The target was a cupin 2 barrel domain protein from Halobacteria. Its binding site consisted mostly of loops, flanked by strands, where an exposed proline, methionine and histidine lay among acidic side chains.

The target sequence, possibly one domain of a larger protein, was: MNAIAIAEEAAELEEEAKESVESIRTDSFSLEVMRFEPGDEDPMHAHAEEEIYHVDSGAGKINVEGDITPVSSGDVIHLEPGTDHQFLEFEDELVMSVLYAPAKGANQ

The starting binder was a 121-residue nanobody: EVQLLESGGGEVQPGGSLRLSCAASGFTISFYSLSWYRQAPGKQREWVSTIAPSERTYYAESVKGRFTISRDNAKNTLYLQMSSLRAEDTAVYYCAAADDDPDYDYYTTYWGQGTLVTVKP

Backbone model:
């Protein structure tokens, strides 16, 4: 069993001045915890992997291929492979987990 | 040694046009999502436009129909053609390049120093 506390991972990211950490990795998927604050930038990009984001706490927006939508705690966002996206306009803090399927970079 | 250098900013009358350039060195732009951002005095930096490696283009609603993003892979240069300029477009414009790095825990992002665009009243 792999169990993580997202709030603890986010606190560690803040202390280390990092934006993300991979918390779980298997052959089939990986999970990262991400933390953004005002002034951080997440430029638009796409991944080859399918993605599911869960917003653990905070608020901001997501730009999906030019369409900007607010996100807040409890939201779940699914992105198909190759979907250009970015998170932006963070309020105080935005903490998320993201699941990549297959595991990020596994097919390299 | 990675560098992005914006140019082409200046003063222009309302309704005028400018073309911004962003010359990249130390990496090949064809594999990157390339973006323009802008920051007006006293405001947060805002997203303007992106061109993806697929060549798909995206625009903020405030600039759609007036601005055109493009790139020249042979010159390793990103462009923003601005037309029908308004006073609200006055800002420092920044280019950025983002790589979808499969490596654990990090994306590589590069930023330019900015070029000032002033639309006179």
């Amino acid at each position: 069993m792999n169990a993580i506390a997202i709030a603890e991972e986010a606190a560690e990211l803040e202390e280390e001045a990092k934006e993300s950490v991979e918390s779980i990795r298997t052959d089939s998927f990986s999970l990262e915890v991400m933390r953004f604050e005002p002034g951080d930038e997440d430029p638009m990009h796409a991944h080859a992997e399918e993605e599911i984001y869960h917003v653990d706490s905070g608020a901001g927006k997501i730009n999906v291929e030019g369409d900007i939508t607010p996100v807040s705690s409890g939201d779940v966002i699914h992105l198909e492979p190759g979907t250009d996206h970015q998170f932006l306009e963070f309020e105080d803090e935005l903490v998320m987990s993201v699941l990549y399927a297959p595991a990020k970079g596994a097919n390299q | 040694e990675v560098q992005l250098l914006e140019s082409g900013g200046g003063e222009v009358q309302p309704g005028g046009s400018l073309r911004l350039s962003c010359a990249a060195s130390g990496f090949t732009i064809s594999f990157y999502s390339l973006s323009w951002y802008r920051q007006a005095p006293g405001k947060q930096r805002e997203w303007v436009s992106t061109i993806a490696p697929s060549e798909r283009t995206y625009y903020a609603e405030s600039v759609k129909g007036r601005f055109t993003i493009s790139r020249d892979n042979a010159k390793n240069t990103l462009y923003l053609q601005m037309s029908s300029l308004r006073a609200e477009d006055t800002a420092v414009y920044y280019c950025a390049a983002a790589d979808d790095d499969p490596d654990y825990d990090y994306y590589t992002t590069y930023w330019g120093q900015g070029t000032l665009v002033t639309v006179k009243p």

All structures and outcomes here were computed, and none was tested experimentally. Numbering runs sequentially along each chain and follows no antibody scheme.

Initially, the binder's W47, T50 and Y58 gathered around target M44, while binder S33 hydrogen-bonded to its backbone. CDR2 faced target E65 and D84, and CDR3 covered target P43 and H45. Each round was built on and compared with the best design so far, the parent sequence.

With Y58R in round 1, the predicted complex seemed far more loosely bound. The CDR2 tyrosine had rested against target M44, E65 and D84 and hydrogen-bonded to D84. Arginine might look well suited to those acids, but the variant could not be placed reliably, suggesting that charge was no substitute for the ring.

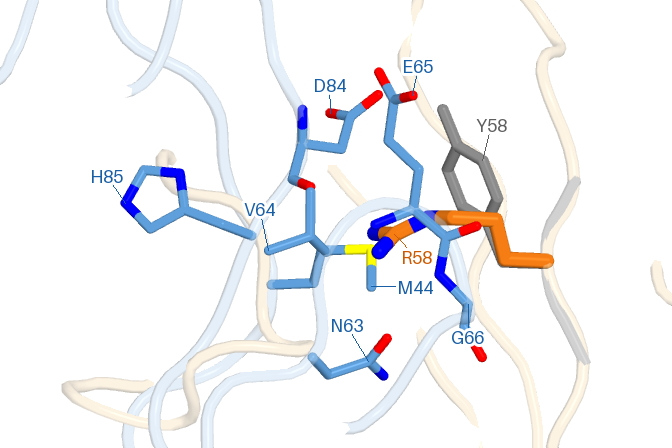
Y58R is overlaid on the parent pose near target M44, E65 and D84, with the old side chain gray, the new one orange and target residues blue. Dashes in these pictures mark polar contacts in a single prediction; some don't hold up in repeat predictions, and the text doesn't count them.

Upon D100S/D105L in round 2, the modelled complex formed about as readily, and the parent sequence stayed. In CDR3, D100 had only grazed target A46, and serine made no lasting contact. The leucine removed a negative charge near target E32, lost the packing against V21, and moved a backbone hydrogen bond from target S20 to K104. Gains and losses may have cancelled.

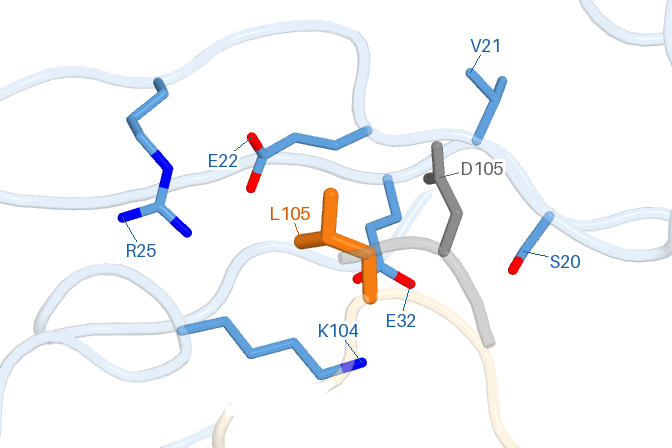
D105L is shown with target S20, V21, E32 and K104.

R56K, in round 3, amounted to a predicted upgrade to binding and was carried forward. The CDR2 arginine had formed salt bridges with target E65 and D84 and a hydrogen bond to the G82 backbone, whereas lysine merely brushed E65. Those losses did not explain the gain, though the accompanying shift in pose may have contributed.

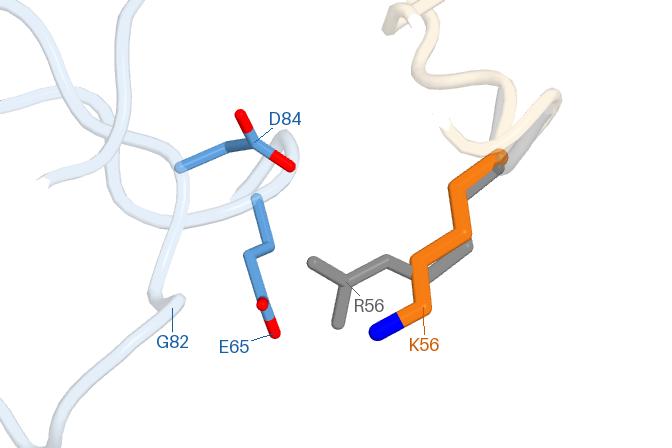
R56K is shown with target E65, G82 and D84.

Once A98Q/Y104R was made in round 4, binding was expected to decrease relative to the parent sequence. In CDR3, glutamine kept alanine's contact with target P43 and added a hydrogen bond to the M44 backbone. However, binder Y104 had leaned on target K104, which arginine scarcely reached, perhaps through charge repulsion. Binder Y58 also came off target M44. Neither swap could be blamed alone, and both were dropped.

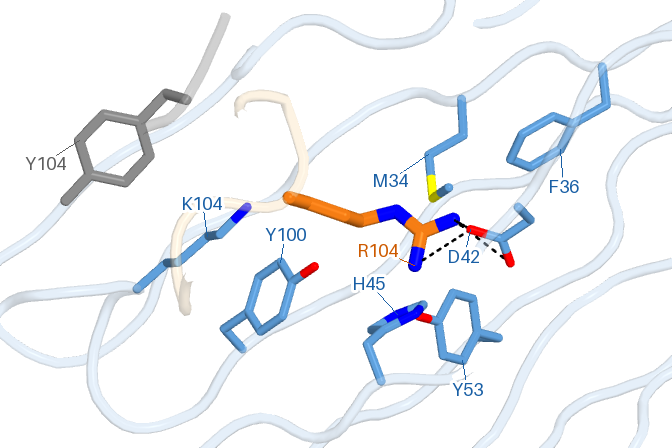
Y104R is shown near target H45, Y100 and K104, with the old binder overlaid on the new pose.

For Y58R/A98S in round 5, the prediction was severely impaired binding. No dependable pose emerged to replace the tyrosine's contacts with target M44, E65 and D84 or the alanine's with P43. Given round 1, the arginine was probably sufficient to cause this.

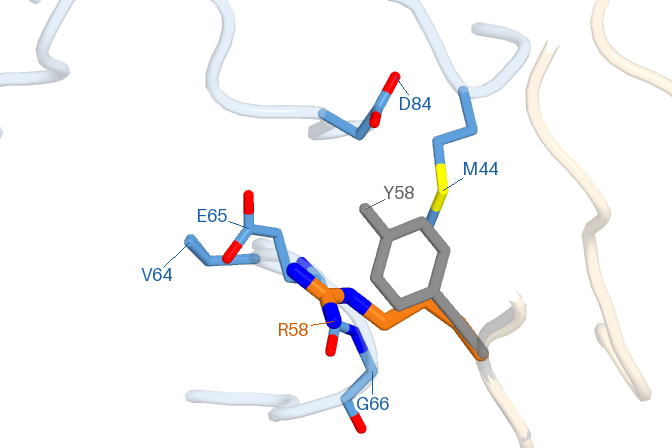
Y58R is overlaid on the parent pose beside target M44, E65 and D84.

Introduced in round 6, S33Y/A98N improved the predicted affinity. In CDR1, tyrosine gave up serine's hydrogen bond to the target M44 backbone, but lay against M44, H45 and D84 and hydrogen-bonded to D84. In CDR3, asparagine traded alanine's contact with target P43 for a bond to the M44 backbone, so the swaps may have been complementary.

The pose shifted too. Framework Y37 moved from target Q86 to E41, framework Q44 reached target P38 and G39, and framework W47 left target M44 and G66. Both swaps joined R56K in the parent sequence.

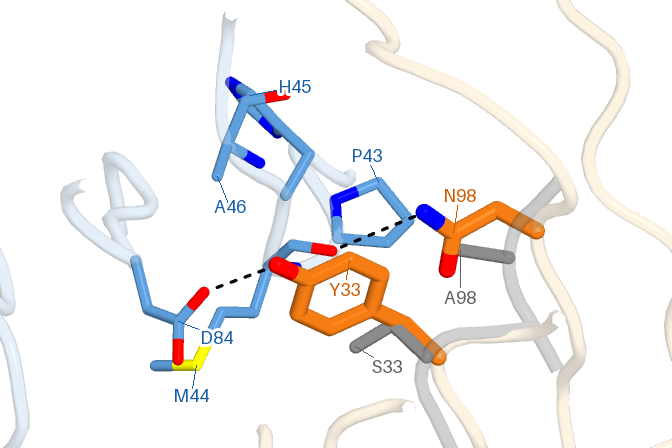
S33Y/A98N is shown with target P43, M44, H45 and D84.

With Y58L/Y104D in round 7, the modelled complex seemed more loosely bound. Leucine still touched target M44 and E65 but lost G66 and D84, including the hydrogen bond, while aspartate gave up the tyrosine's packing on target K104. The framework slid back toward its earlier contacts. This round alone could not apportion the loss, and the parent sequence stood.

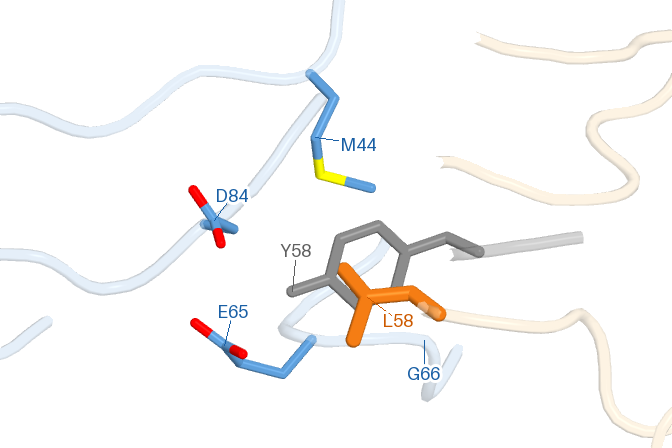
Y58L is shown with target M44, E65, G66 and D84.

Upon T50E/D103W in round 8, the complex was predicted to form far less readily, with no trustworthy pose. T50 in CDR2 had sat against target M44, whereas D103 in CDR3 had no persistent partner. A carboxylate beside the methionine, on an already acidic surface, seemed the likelier problem, but the bulky tryptophan could not be excluded.

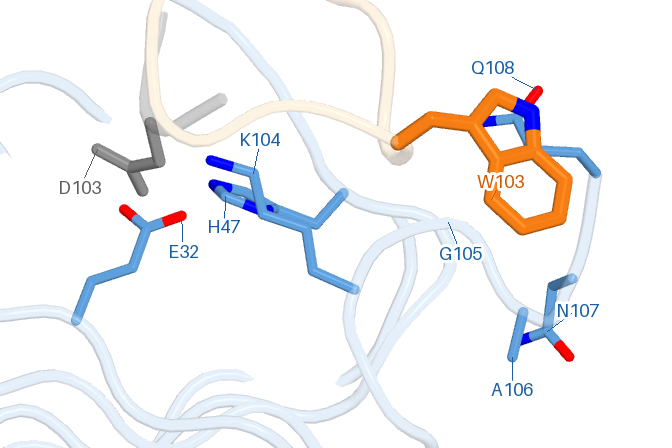
D103W is overlaid on the parent pose near target H47, K104 and Q108.

Y33P/D100I, in round 9, was a large downgrade to predicted binding. Proline stayed against target M44 and H45 but lost tyrosine's packing and hydrogen bond with D84, and the framework again shifted toward its earlier contacts. Binder position 100 had no stable contact before or after. That pointed to proline, which may also have distorted CDR1, although it was not tested alone.

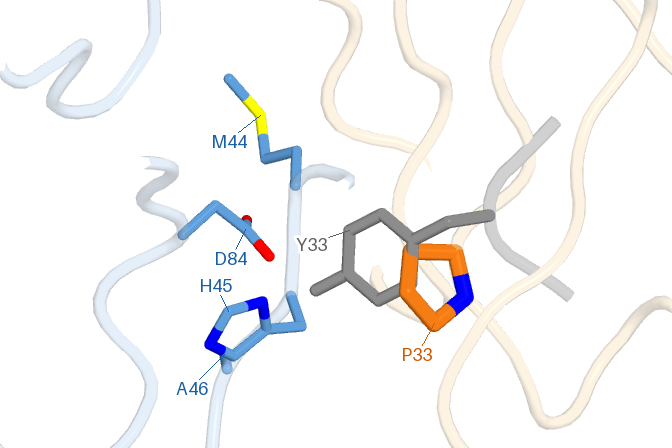
Y33P is shown with target M44, H45, A46 and D84.

Once N98L/P102S was made in round 10, binding was expected to stay roughly level with the parent sequence, which was retained. In a shifted pose, leucine replaced the hydrogen bond to the target M44 backbone with packing on P43 and H45, possibly an even exchange here. Neither proline nor serine at CDR3 position 102 engaged the target consistently.

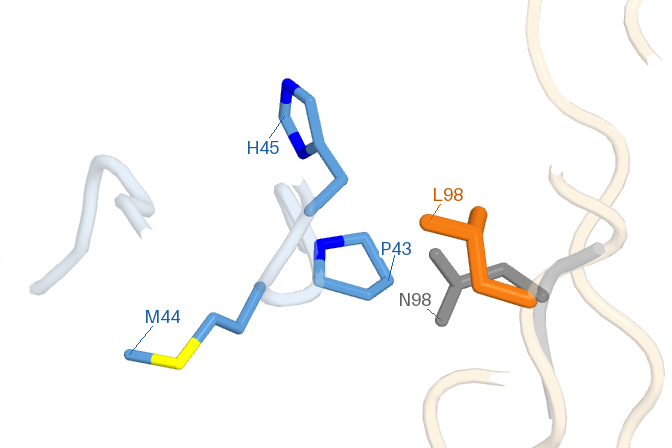
N98L is shown with target P43, M44 and H45.

For Y58R/Y104W in round 11, the computed result was greatly impaired binding. The parent's Y58 had covered target M44, E65, G66 and D84, and its Y104 had touched target K104. The variant found no convincing placement. This matched the earlier arginine variants and revealed little about the tryptophan.

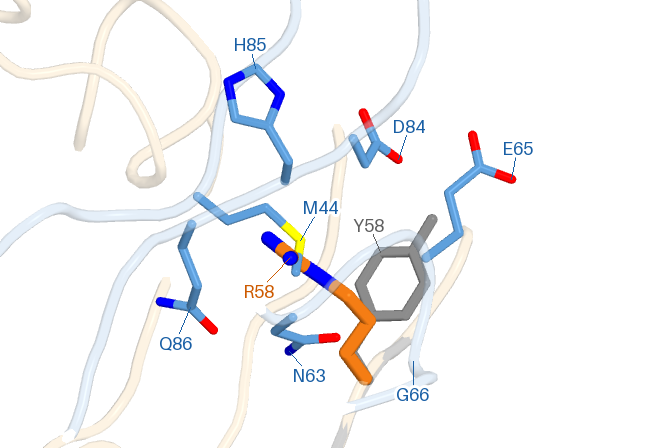
Y58R is overlaid on the parent pose among target M44, E65, G66 and D84.

Introduced in round 12, Y58E/N98Y badly compromised the predicted affinity. The pose was too uncertain to read new contacts from. Glutamate would have faced target E65 and D84, inviting repulsion, while tyrosine may have been too large where asparagine had bonded to the target M44 backbone. Either could have contributed.

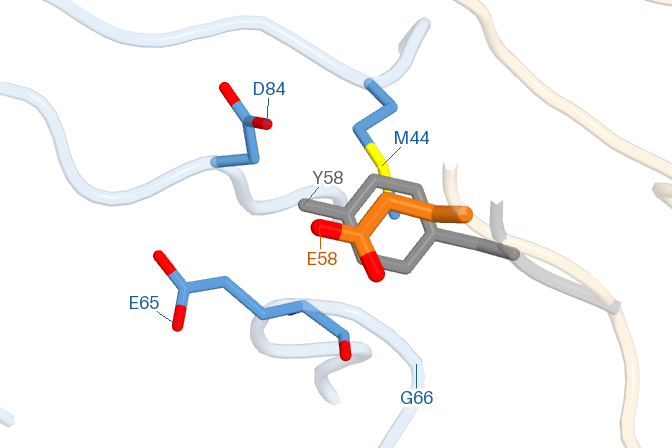
Y58E is shown with target M44, E65, G66 and D84.

With Y58N in round 13, the predicted complex seemed much more loosely bound. The pose moved and binder K56 settled against target E65. Asparagine still touched target M44 and E65 and even hydrogen-bonded to D84, but no longer packed against G66 or D84. The hydrogen bond was apparently insufficient without the broad surface of the ring.

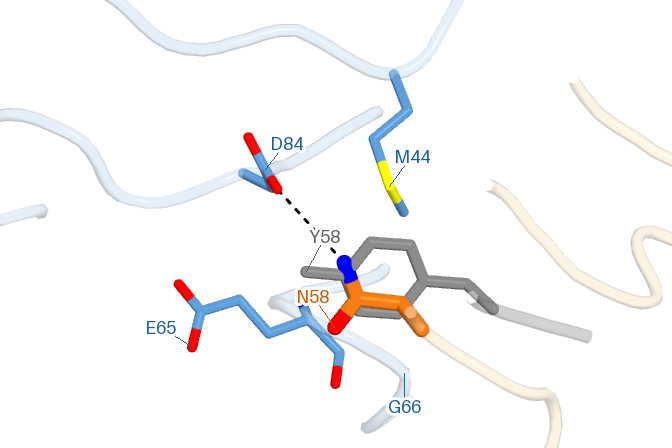
Y58N is shown with target M44, E65, G66 and D84.

Upon Y58L alone in round 14, the modelled complex formed less readily. As in round 7, leucine kept target M44 and E65, lost G66 and D84, and the framework moved back, so that earlier decline did not require Y104D. Leucine cost less than asparagine, suggesting that nonpolar bulk mattered more here than the hydrogen bond.

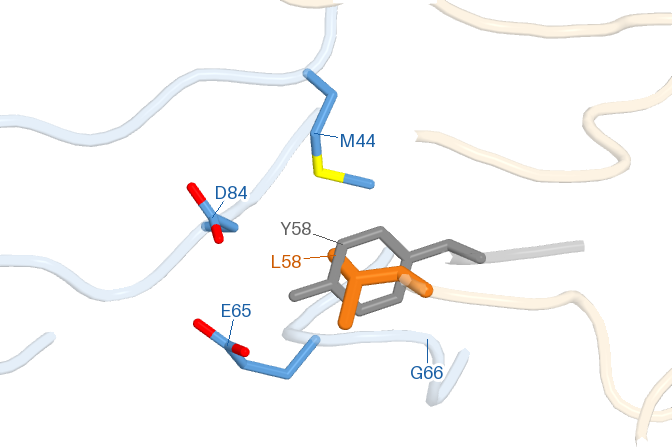
Y58L is shown beside target M44, E65, G66 and D84.

F31S/Y104D, in round 15, counted as an upgrade to predicted binding, and both swaps entered the parent sequence. Position 31 in CDR1 had no regular target contact as either residue, and aspartate in CDR3 abandoned the tyrosine's contact with target K104. The contacts did not explain the improvement, and neither swap could be credited separately.

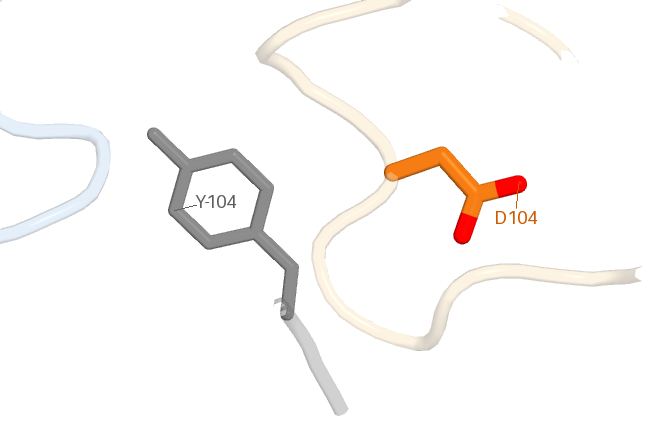
Y104D is shown with the old binder overlaid on the new pose and no target residue near enough to draw.

Once Y58L was made in this new parent sequence in round 16, binding was expected to decrease. Leucine again held target M44 and E65 without G66 or D84. Binder W47 gained target M44 and N63, binder Y37 switched from target E41 to Q86, and binder T109 left target P43. These adjustments apparently did not compensate, and tyrosine stayed.

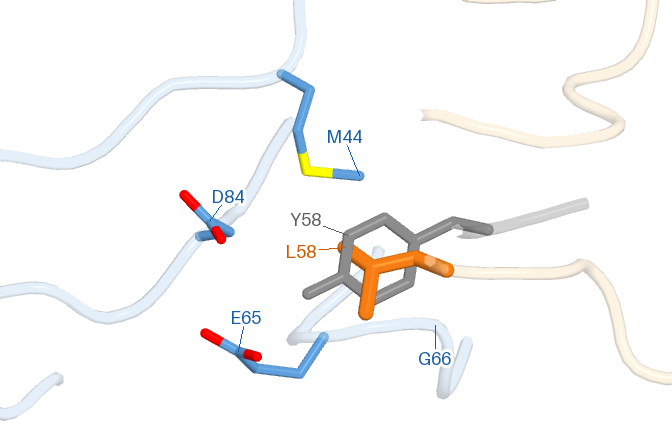
Y58L is shown among target M44, E65, G66 and D84.

Introduced alone in round 17, N98L compromised the predicted affinity. Leucine lost the hydrogen bond to the target M44 backbone and touched only H45. In round 10 it had also reached target P43, which may explain its neutrality there, although that variant carried P102S and had a different parent sequence.

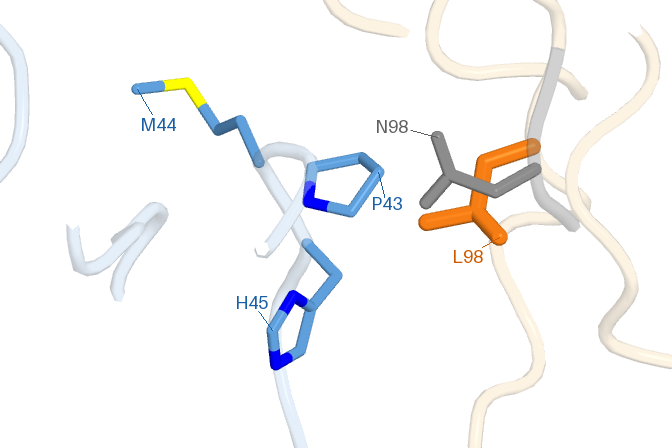
N98L is shown beside target P43, M44 and H45.

The best design came from round 15 and carried F31S/S33Y/R56K/A98N/Y104D. Its predicted binding was far better than that of the start, with moderate confidence in the modelled interface.

Its sequence was: EVQLLESGGGEVQPGGSLRLSCAASGFTISSYYLSWYRQAPGKQREWVSTIAPSEKTYYAESVKGRFTISRDNAKNTLYLQMSSLRAEDTAVYYCAANDDDPDDDYYTTYWGQGTLVTVKP

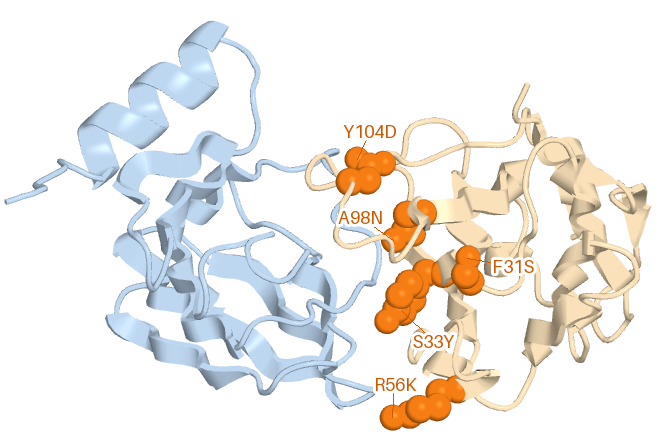
The whole final complex is shown with the target pale blue, the binder pale orange and side chains that differ from the start as orange spheres.

Overall, the predictions favored tyrosines at binder positions 33 and 58, each laying its ring against target M44 and hydrogen-bonding to D84. The evidence was strongest at 58, where every replacement tried fared worse. They also favored asparagine at 98 to bond with the target M44 backbone, and lysine over arginine at 56, which ultimately formed a salt bridge with target E65. Around this core, binder Y37, R45 and W111 met target E41, binder W47 met Q86, and binder Y107 and T109 covered H45 and P43, though none of these was varied.

The clearest things to avoid were charged, small polar or aliphatic residues at binder position 58. Proline at 33 and an acid in place of the small, neutral T50 also looked unfavorable, on the weaker evidence of paired swaps, while leucine at 98 was at best neutral for predicted binding.